# Reworking a nanobody against a DUF503 domain-containing protein

The starting design was a 113-residue nanobody that sat with all three CDRs against a mostly helical face of its target, a DUF503 domain-containing protein.

Target sequence: MALGYVGVLTVRLEMPWVSNLKEKRALVRPVVERLKVRFPLTVARLDGLDAHDWEVIGVATISNDYQWVEETLKMAADYIAAEGPYRVAEESVEITVLGDGEELDEDDEE

Starting nanobody: DVQLQASGGGSVQAGGSLRLSCVASQNISDFYAMGWYRQVPGSQRERVALIMGDIAKYAGSVEGRFTISRDNAKNSIYLQMNNLKPEDSAVYYCRAYSEGSYWGQGTQVTVSS

The two are predicted to dock like this:
């Protein structure tokens, strides 16, 4: 019996016309802030922080309801894809089971 | 505790229109998404329309014919269903998403050919 589920969505954004970090942040920051405000999600910038024309964003959530986690992350992905001028080049979702309730703790022993 | 009340179902001839309403017991701005699902007997519920802030998404079978909308002042979402087909006959449910999700009671839509 699982205690819960942690889901992580990672999305690679590409903006090849962007030539500096300030311009990239102007494109990425509004999407990140809107996700934090509108969704029950943690959002982080994961990779490409020093690159001017791409970045990987991570989005995570947790619940005791697997379908809710899966659906919430899909909705977040759809939101990111719809909101900005960047291109979504890659996206992936991983859902991890917490405290999978494996029965072997019977205690056992020796 | 969140309650959702769906209404507006009924019988209509093919090609007709209906407008479904779903009223929430709290401010709908507290939900990050709301949507409409439908179910025919013996099948799983399928998502028909979803609204997330200003973004709407639709199932392919209804795109161009159905429109989801939101009125924060009335704590309501709506589904405008145009050019109805017999295949659209189903029980329609509204759903809201926050830390969990909540379902409304169904409202029957019947489209006669």
């Amino acid at each position: 019996m699982a205690l819960g589920y942690v889901g992580v969505l990672t999305v690679r954004l590409e903006m090849p016309w962007v030539s500096n970090l300030k311009e990239k942040r102007a494109l990425v920051r509004p999407v990140v802030e809107r996700l934090k405000v509108r969704f029950p999600l943690t959002v982080a910038r994961l990779d490409g922080l020093d690159a001017h024309d791409w970045e990987v964003i991570g989005v995570a959530t947790i619940s005791n309801d697997y379908q809710w986690v899966e659906e919430t992350l899909k909705m977040a992905a759809d939101y990111i894809a719809a909101e900005g001028p960047y291109r979504v080049a890659e996206e992936s979702v991983e859902i991890t089971v917490l405290g999978d309730g494996e029965e072997l703790d019977e205690d056992d022993e020796e | 505790d969140v309650q959702l009340q769906a209404s507006g179902g009924g019988s209509v001839q093919a090609g007709g229109s209906l407008r479904l309403s779903c009223v929430a017991s709290q401010n709908i701005s507290d939900f990050y998404a709301m949507g409409w699902y439908r179910q025919v007997p013996g099948s799983q519920r399928e998502r028909v329309a979803l609204i997330m802030g200003d973004i709407a998404k639709y199932a392919g079978s209804v795109e161009g014919r159905f429109t989801i909308s939101r009125d924060n002042a009335k704590n309501s979402i709506y589904l405008q269903m145009n050019n109805l087909k017999p295949e659209d006959s189903a029980v329609y449910y509204c759903r809201a998403y926050s830390e969990g999700s909540y379902w409304g009671q169904g409202t029957q839509v019947t489209v006669s050919s």

All structures and effects on binding described here were computed predictions, not laboratory measurements. Numbering is sequential along each chain and follows no antibody scheme.

Target M75 lay in the middle of the site, surrounded by binder Y32 from CDR1, L50 and M52 from CDR2, and Y97 from CDR3. On one side, binder I55 covered target Y79, A82 and E83, and binder K57 formed a salt bridge with target D78. On the other, binder R95 paired with target E71, and the CDR3 backbone hydrogen-bonded to target W68. Each variant was made from the best design so far, the incumbent, and compared with it.

## L50R+G53R

Arginines replaced two CDR2 residues: L50, which rested on target M75, and G53, which grazed target R38. Our model estimated that L50R+G53R diminished binding, so the starting design stayed. The variant could not be placed reliably. A charge against the methionine may have been costly, as may one near the target's arginine, but the pair did not separate these effects.

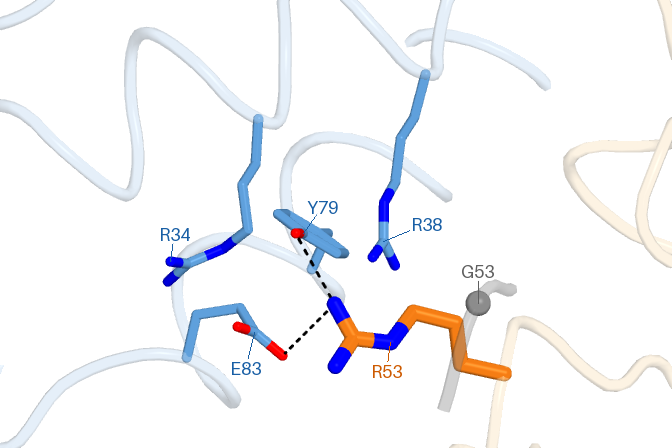
G53R is shown with target R34, R38, Y79 and E83, with the old side chain in gray, the new one in orange and target residues in blue. The close-ups each come from a single predicted structure, whose polar contacts are dashed; the description keeps to bonds found in a majority of the models.

## S98T

In CDR3, S98 hydrogen-bonded through its backbone to target W68. With threonine there, predicted binding suffered, and the change was dropped. No dependable pose emerged. A branched side chain might have shifted the loop's backbone, though the contacts offered no explanation.

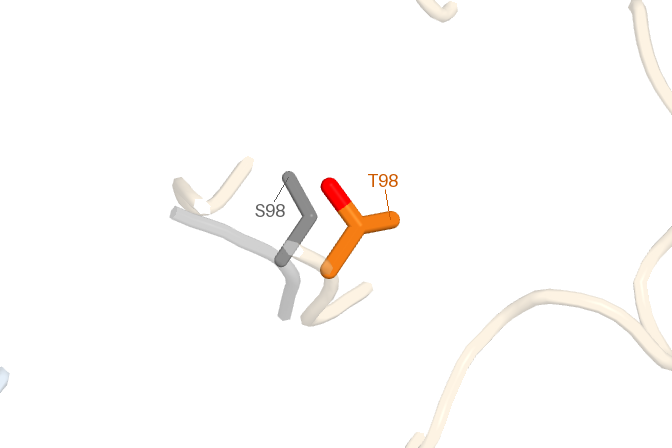
S98T is shown alone, with no target residue close enough to draw.

## I55V+E99I

This variant shortened binder I55, which lay across target Y79, A82 and E83, and replaced binder E99, which only brushed target W68. For the binder carrying I55V+E99I, modeled association was favored over the starting design, and it became the incumbent.

Binder V55 still covered target Y79 and A82, while binder I99 made a backbone hydrogen bond to target W68. Removing a negative charge may also have suited this acidic target, but neither change could be credited alone.

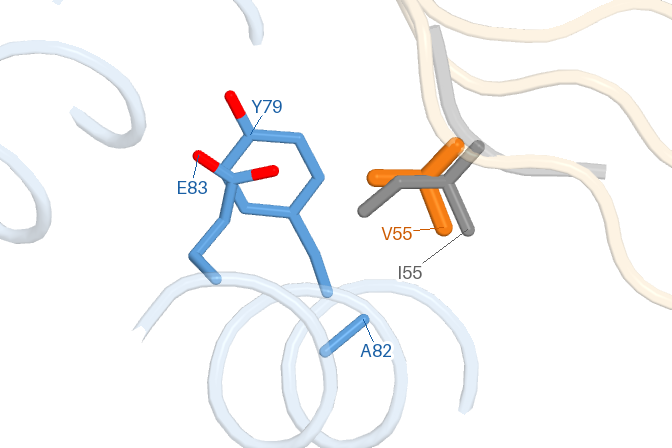
I55V is shown against target Y79, A82 and E83.

## G53R

Here arginine alone replaced binder G53, at the fringe of target R38. The modeling suggested that G53R greatly loosened binding relative to the incumbent, and it was discarded. With no trustworthy pose, I could only infer that a positive charge was unwelcome so near target R38.

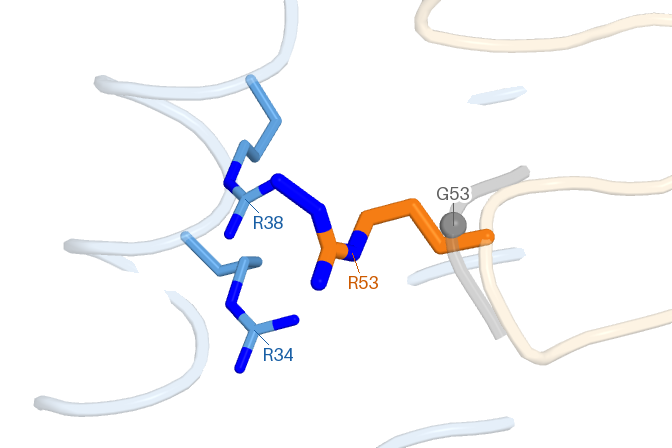
G53R is shown near target R34 and R38.

## Y32F+A33V

Binder Y32 lay against target F39, P40, W68, T72 and M75 and hydrogen-bonded to T72, while its neighbor A33 just reached target M75. The variant removed the tyrosine's hydroxyl and enlarged the alanine. The prediction was that Y32F+A33V weakened binding severely, and the incumbent stood.

The model found no convincing placement. Valine might have crowded the methionine or displaced the adjacent ring, but this variant alone could not assign the blame.

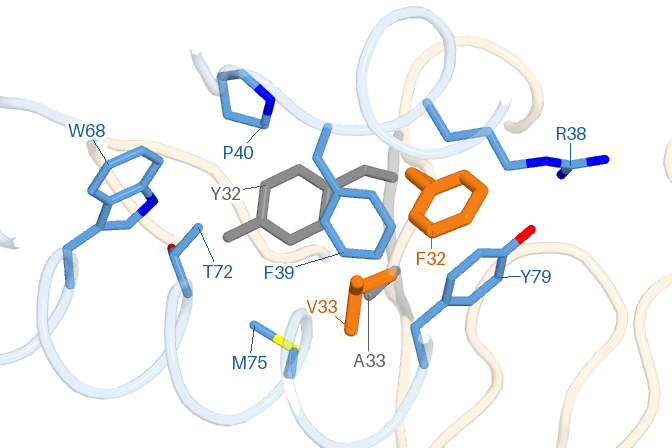
Y32F+A33V is laid onto the earlier design's pose, near target F39, P40, T72 and M75.

## Y32L

Leucine next replaced binder Y32 on the same patch around target F39, P40 and T72. Our model estimated that Y32L reduced binding, so tyrosine stayed. The pose was uncertain, but a shorter, branched side chain probably could not cover the surface that a flat aromatic ring had spanned.

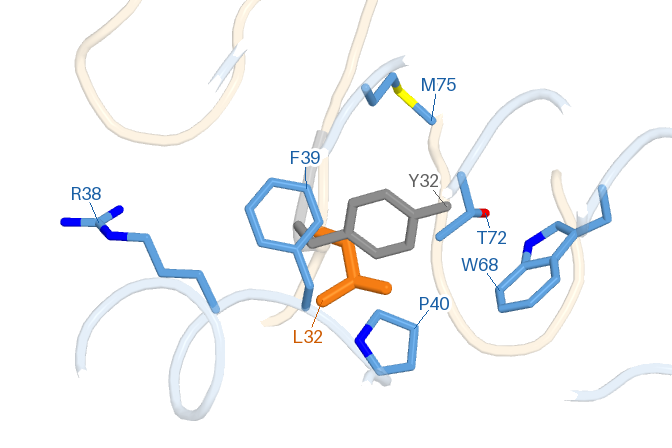
Y32L is overlaid on the earlier design's pose, beside target F39, P40, W68, T72 and M75.

## Y32F

This change kept the ring of binder Y32 and removed only the hydroxyl, its means of bonding to target T72. Predicted binding improved, and Y32F joined I55V+E99I in the incumbent.

Binder F32 lost the hydrogen bond, kept the tyrosine's packing partners and also touched target R38. Burying a hydroxyl costs its interactions with water, and here the bond probably did not repay that cost. The result also pointed to A33V as the liability in the earlier pair, at least alongside phenylalanine.

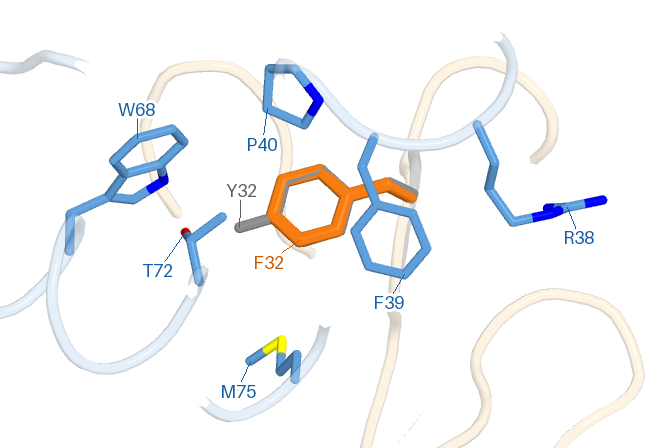
Y32F is shown among target R38, F39, P40, W68, T72 and M75.

## Y97F

The same substitution came at binder Y97, which leaned on target M75. For the binder carrying Y97F, computed association was on par with the incumbent, which was retained. Phenylalanine still met the methionine, suggesting that this hydroxyl mattered little.

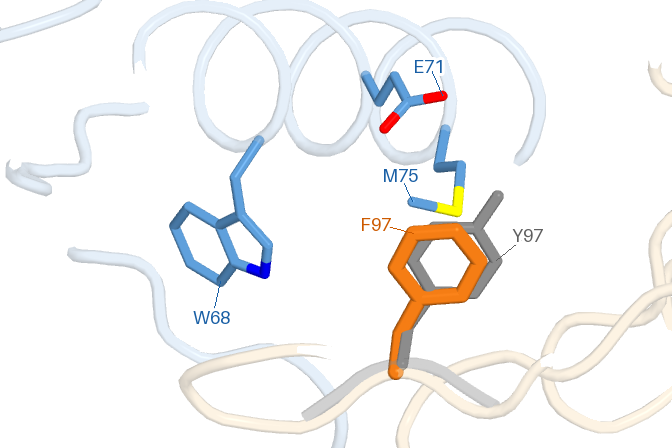
Y97F is shown with target W68, E71 and M75.

## V55A

Binder V55, seated on target Y79 and A82, was trimmed to alanine. The modeling suggested that V55A loosened binding sharply, and valine was kept. No reliable complex was obtained. A lone methyl group was probably too short to reach the helix surface that both isoleucine and valine had covered.

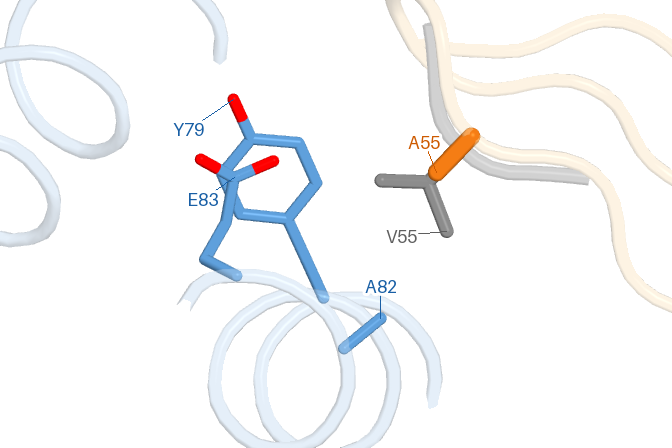
V55A is laid onto the earlier design's pose, facing target Y79, A82 and E83.

## M52E+S101M

Glutamate replaced binder M52, which nestled among target F39, M75 and Y79, and methionine replaced binder S101, which skimmed target W68. M52E+S101M was expected to weaken binding greatly and was not carried forward.

The model could not settle on a pose. I suspected the carboxylate, which would have faced a hydrophobic patch with target D78 nearby, although neither change was tested alone.

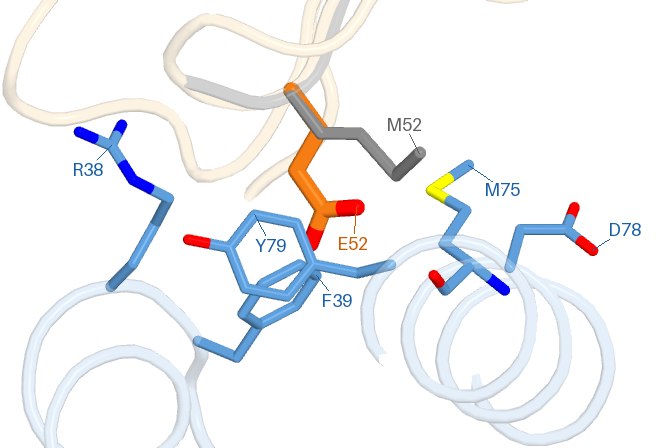
M52E is overlaid on the earlier design's pose, with target F39, M75, D78 and Y79.

## M52Y

Binder M52 then became tyrosine, putting a rigid ring where the flexible chain had met target F39, M75 and Y79. Our model estimated that M52Y diminished binding by a wide margin, so methionine remained.

Binder Y52 touched target M75 and D78 and hydrogen-bonded to the latter, leaving target F39 and Y79 behind. Elsewhere, binder A33 gained packing with target M75, binder Y37 a hydrogen bond to target E71, and binder R95 a salt bridge with target D65. However, binder V55 came off target Y79 and A82, and binder K57 lost its bridge to target D78. The nanobody had apparently shifted to accommodate the ring, and the new polar contacts did not seem to make up for the lost packing.

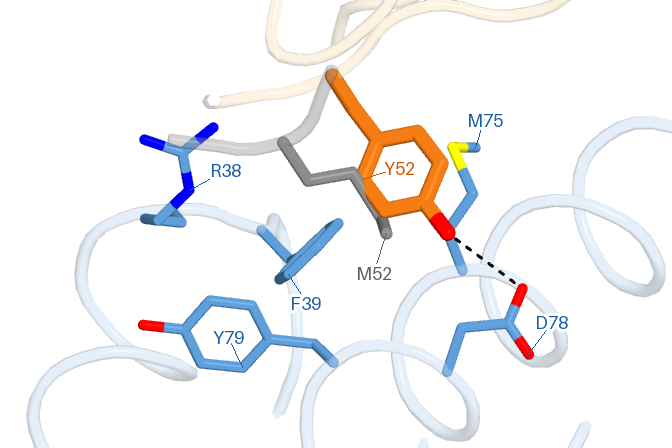
M52Y is shown with target R38, F39, M75, D78 and Y79.

## G53W

Tryptophan replaced binder G53, which had made only glancing contact with target R38. Predicted binding improved greatly, and G53W was added to the incumbent.

Binder W53 lay against target R38, F39 and Y79 and hydrogen-bonded to the backbone of R38. Binder A33 settled onto target M75, and binder D54 gained a salt bridge with target R38 while approaching the like charge of target E83. Binder R70 no longer sat close to target R38, and the bridge between binder K57 and target D78 was lost.

The indole probably covered surface that glycine had left unused. That suggested arginine's trouble here had been its charge or shape more than its bulk.

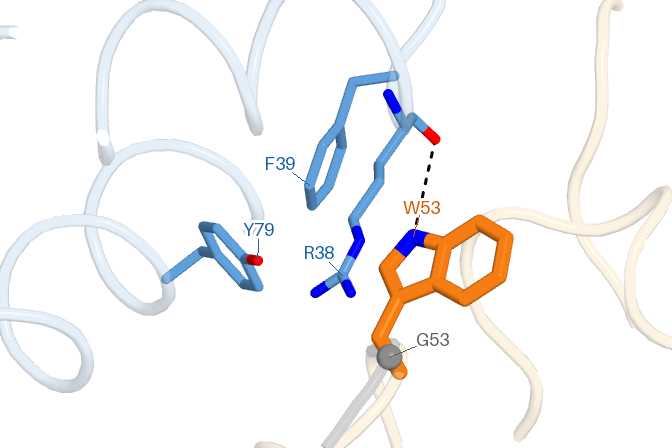
G53W is shown against target R38, F39 and Y79.

## D54E

Binder D54, paired with target R38 and close to target E83, was lengthened by one methylene. With D54E, modeled association was about level with the incumbent, and aspartate stayed.

Glutamate kept the salt bridge, hydrogen-bonded to target Y79 and pressed against target E83. The added contacts may have been offset by greater flexibility and the continued closeness of two negative charges.

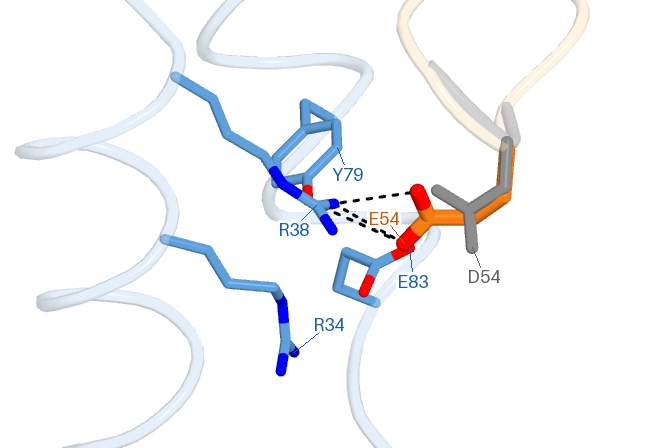
D54E is shown with target R34, R38, Y79 and E83.

## F32Y

This change restored the hydroxyl to binder F32, whose ring covered target F39, P40, W68, T72 and M75. The modeled complex suggested that F32Y loosened binding, so phenylalanine was retained.

The hydrogen bond to target T72 returned and the packing partners were unchanged. The comparison had now run in both directions, supporting the idea that this site preferred a nonpolar ring even with a bonding partner available.

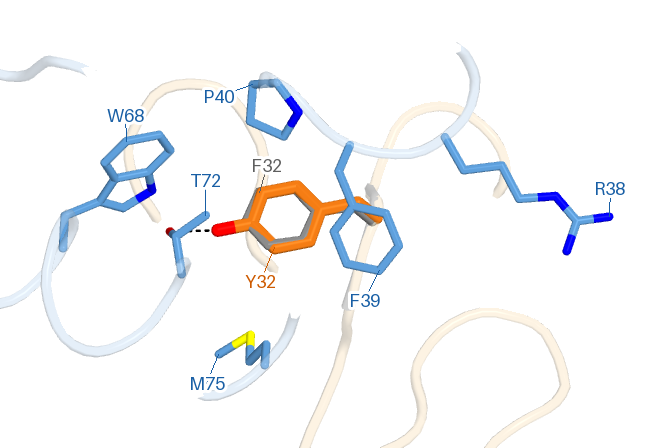
F32Y is shown among target F39, P40, W68, T72 and M75.

## S29D+D54E

Binder S29, which had no persistent contact with the target, became aspartate, while binder D54, the partner of target R38, again became glutamate. The prediction was that S29D+D54E left binding about unchanged, and neither was adopted.

Binder D29 found no steady partner either. Binder E54 repeated its contacts with target R38, Y79 and E83, while binder W53 lost its hydrogen bond to the target R38 backbone. That bond may therefore have mattered less than the tryptophan's packing.

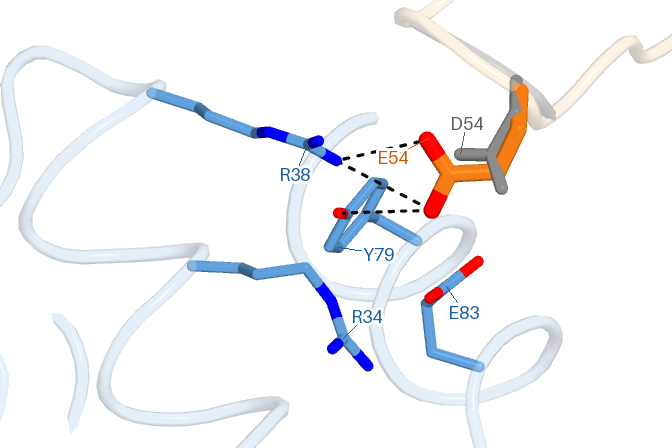
D54E is shown beside target R34, R38, Y79 and E83.

## F32Y+A33S

Hydroxyls were added to binder F32, on the patch including target F39, W68 and T72, and to binder A33, now resting on target M75. Our model estimated that F32Y+A33S diminished binding, and the incumbent held.

Binder Y32 hydrogen-bonded to target T72 but no longer lay against target W68, while binder S33 kept the methionine contact. Tyrosine alone had already been unfavorable, so the serine's contribution was unclear.

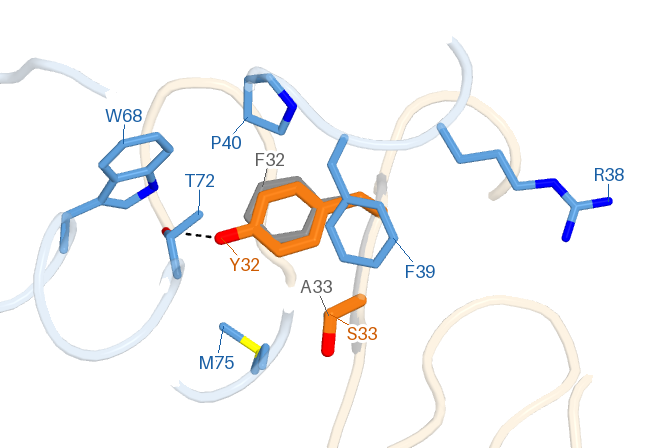
F32Y+A33S is shown with target F39, P40, W68, T72 and M75.

## Y97F alongside W53

Binder Y97, by now touching target E71 as well as M75, was again changed to phenylalanine. Predicted binding was essentially unaffected, and tyrosine stayed. The ring kept target M75 and gave up target E71, suggesting once more that the hydroxyl added little.

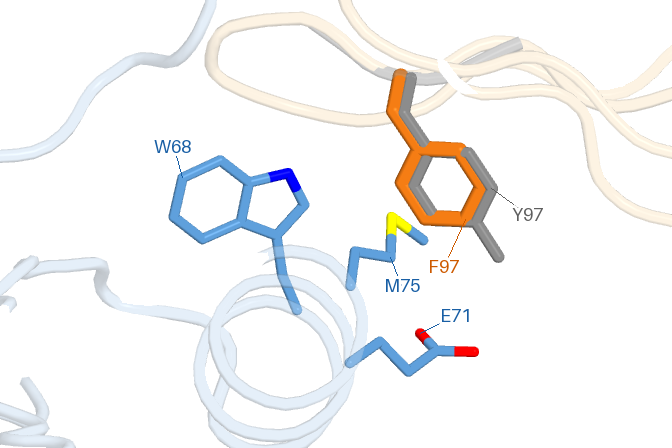
Y97F is shown beside target W68, E71 and M75.

## V55D

Aspartate replaced binder V55, which in this incumbent contacted target Y79, A82 and E83. For the binder carrying V55D, computed association was strongly disfavored, and the change was rejected.

Binder D55 made no lasting target contact. Binder W53 also lost its hydrogen bond to target R38, as did binder G100 to target W68. Swapping hydrophobic packing for a carboxylate near target E83 probably unsettled the interface well beyond this position.

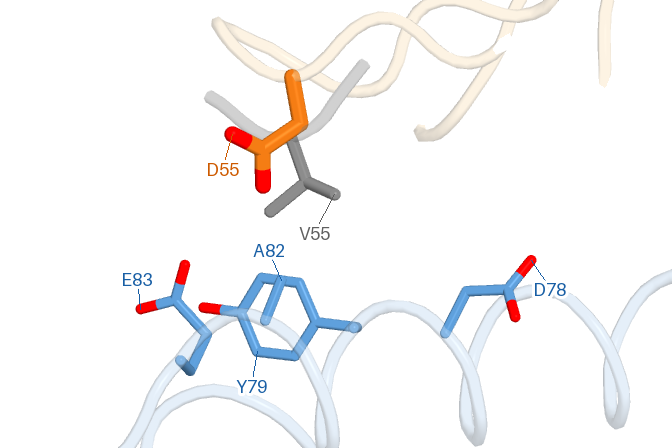
V55D is shown with target D78, Y79, A82 and E83.

## The final design and what this target wants

The best design carried Y32F+G53W+I55V+E99I. It was predicted to bind far better than the start, and its interface was modeled with confidence.

Final sequence: DVQLQASGGGSVQAGGSLRLSCVASQNISDFFAMGWYRQVPGSQRERVALIMWDVAKYAGSVEGRFTISRDNAKNSIYLQMNNLKPEDSAVYYCRAYSIGSYWGQGTQVTVSS

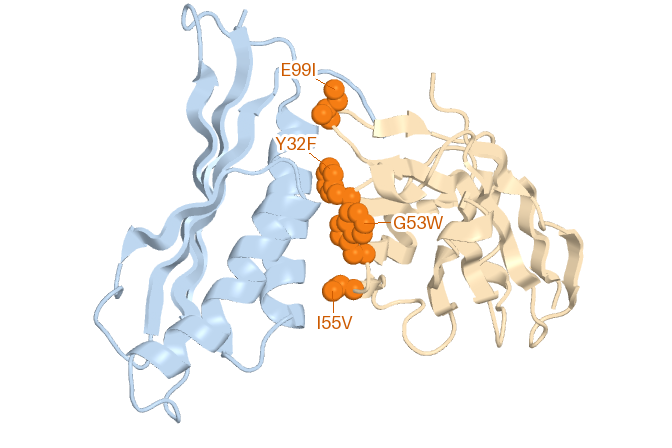
The whole final complex is shown with the target in pale blue, the binder in pale orange and the side chains that differ from the start as orange spheres.

The predictions favored close hydrophobic coverage of target F39, P40, M75, Y79 and A82. On the binder, that meant phenylalanine at 32, flexible methionine at 52, tryptophan at 53 and a branched hydrophobic residue such as valine at 55. Binder L50, a small A33 and either tyrosine or phenylalanine at 97 completed the packing around target M75.

Around that core, the favored design paired binder D54 with target R38, where glutamate served about as well, and binder R95 with target E71. Binder K57 rested on target D78, and the backbone of binder S98 and G100 held target W68. Binder I99 arrived together with V55, so its own value remained unknown.

The predictions argued against arginine at binder position 53, alanine or aspartate at 55, tyrosine at 52, leucine or tyrosine at 32, valine at 33 beside F32, and threonine at 98. Charges at 50 and 52 were also suspect, though seen only in paired changes. Extra hydrogen bonds were a poor guide by themselves, and the largest predicted gain came from laying a broad ring on uncovered surface while keeping the hydrophobic core in place.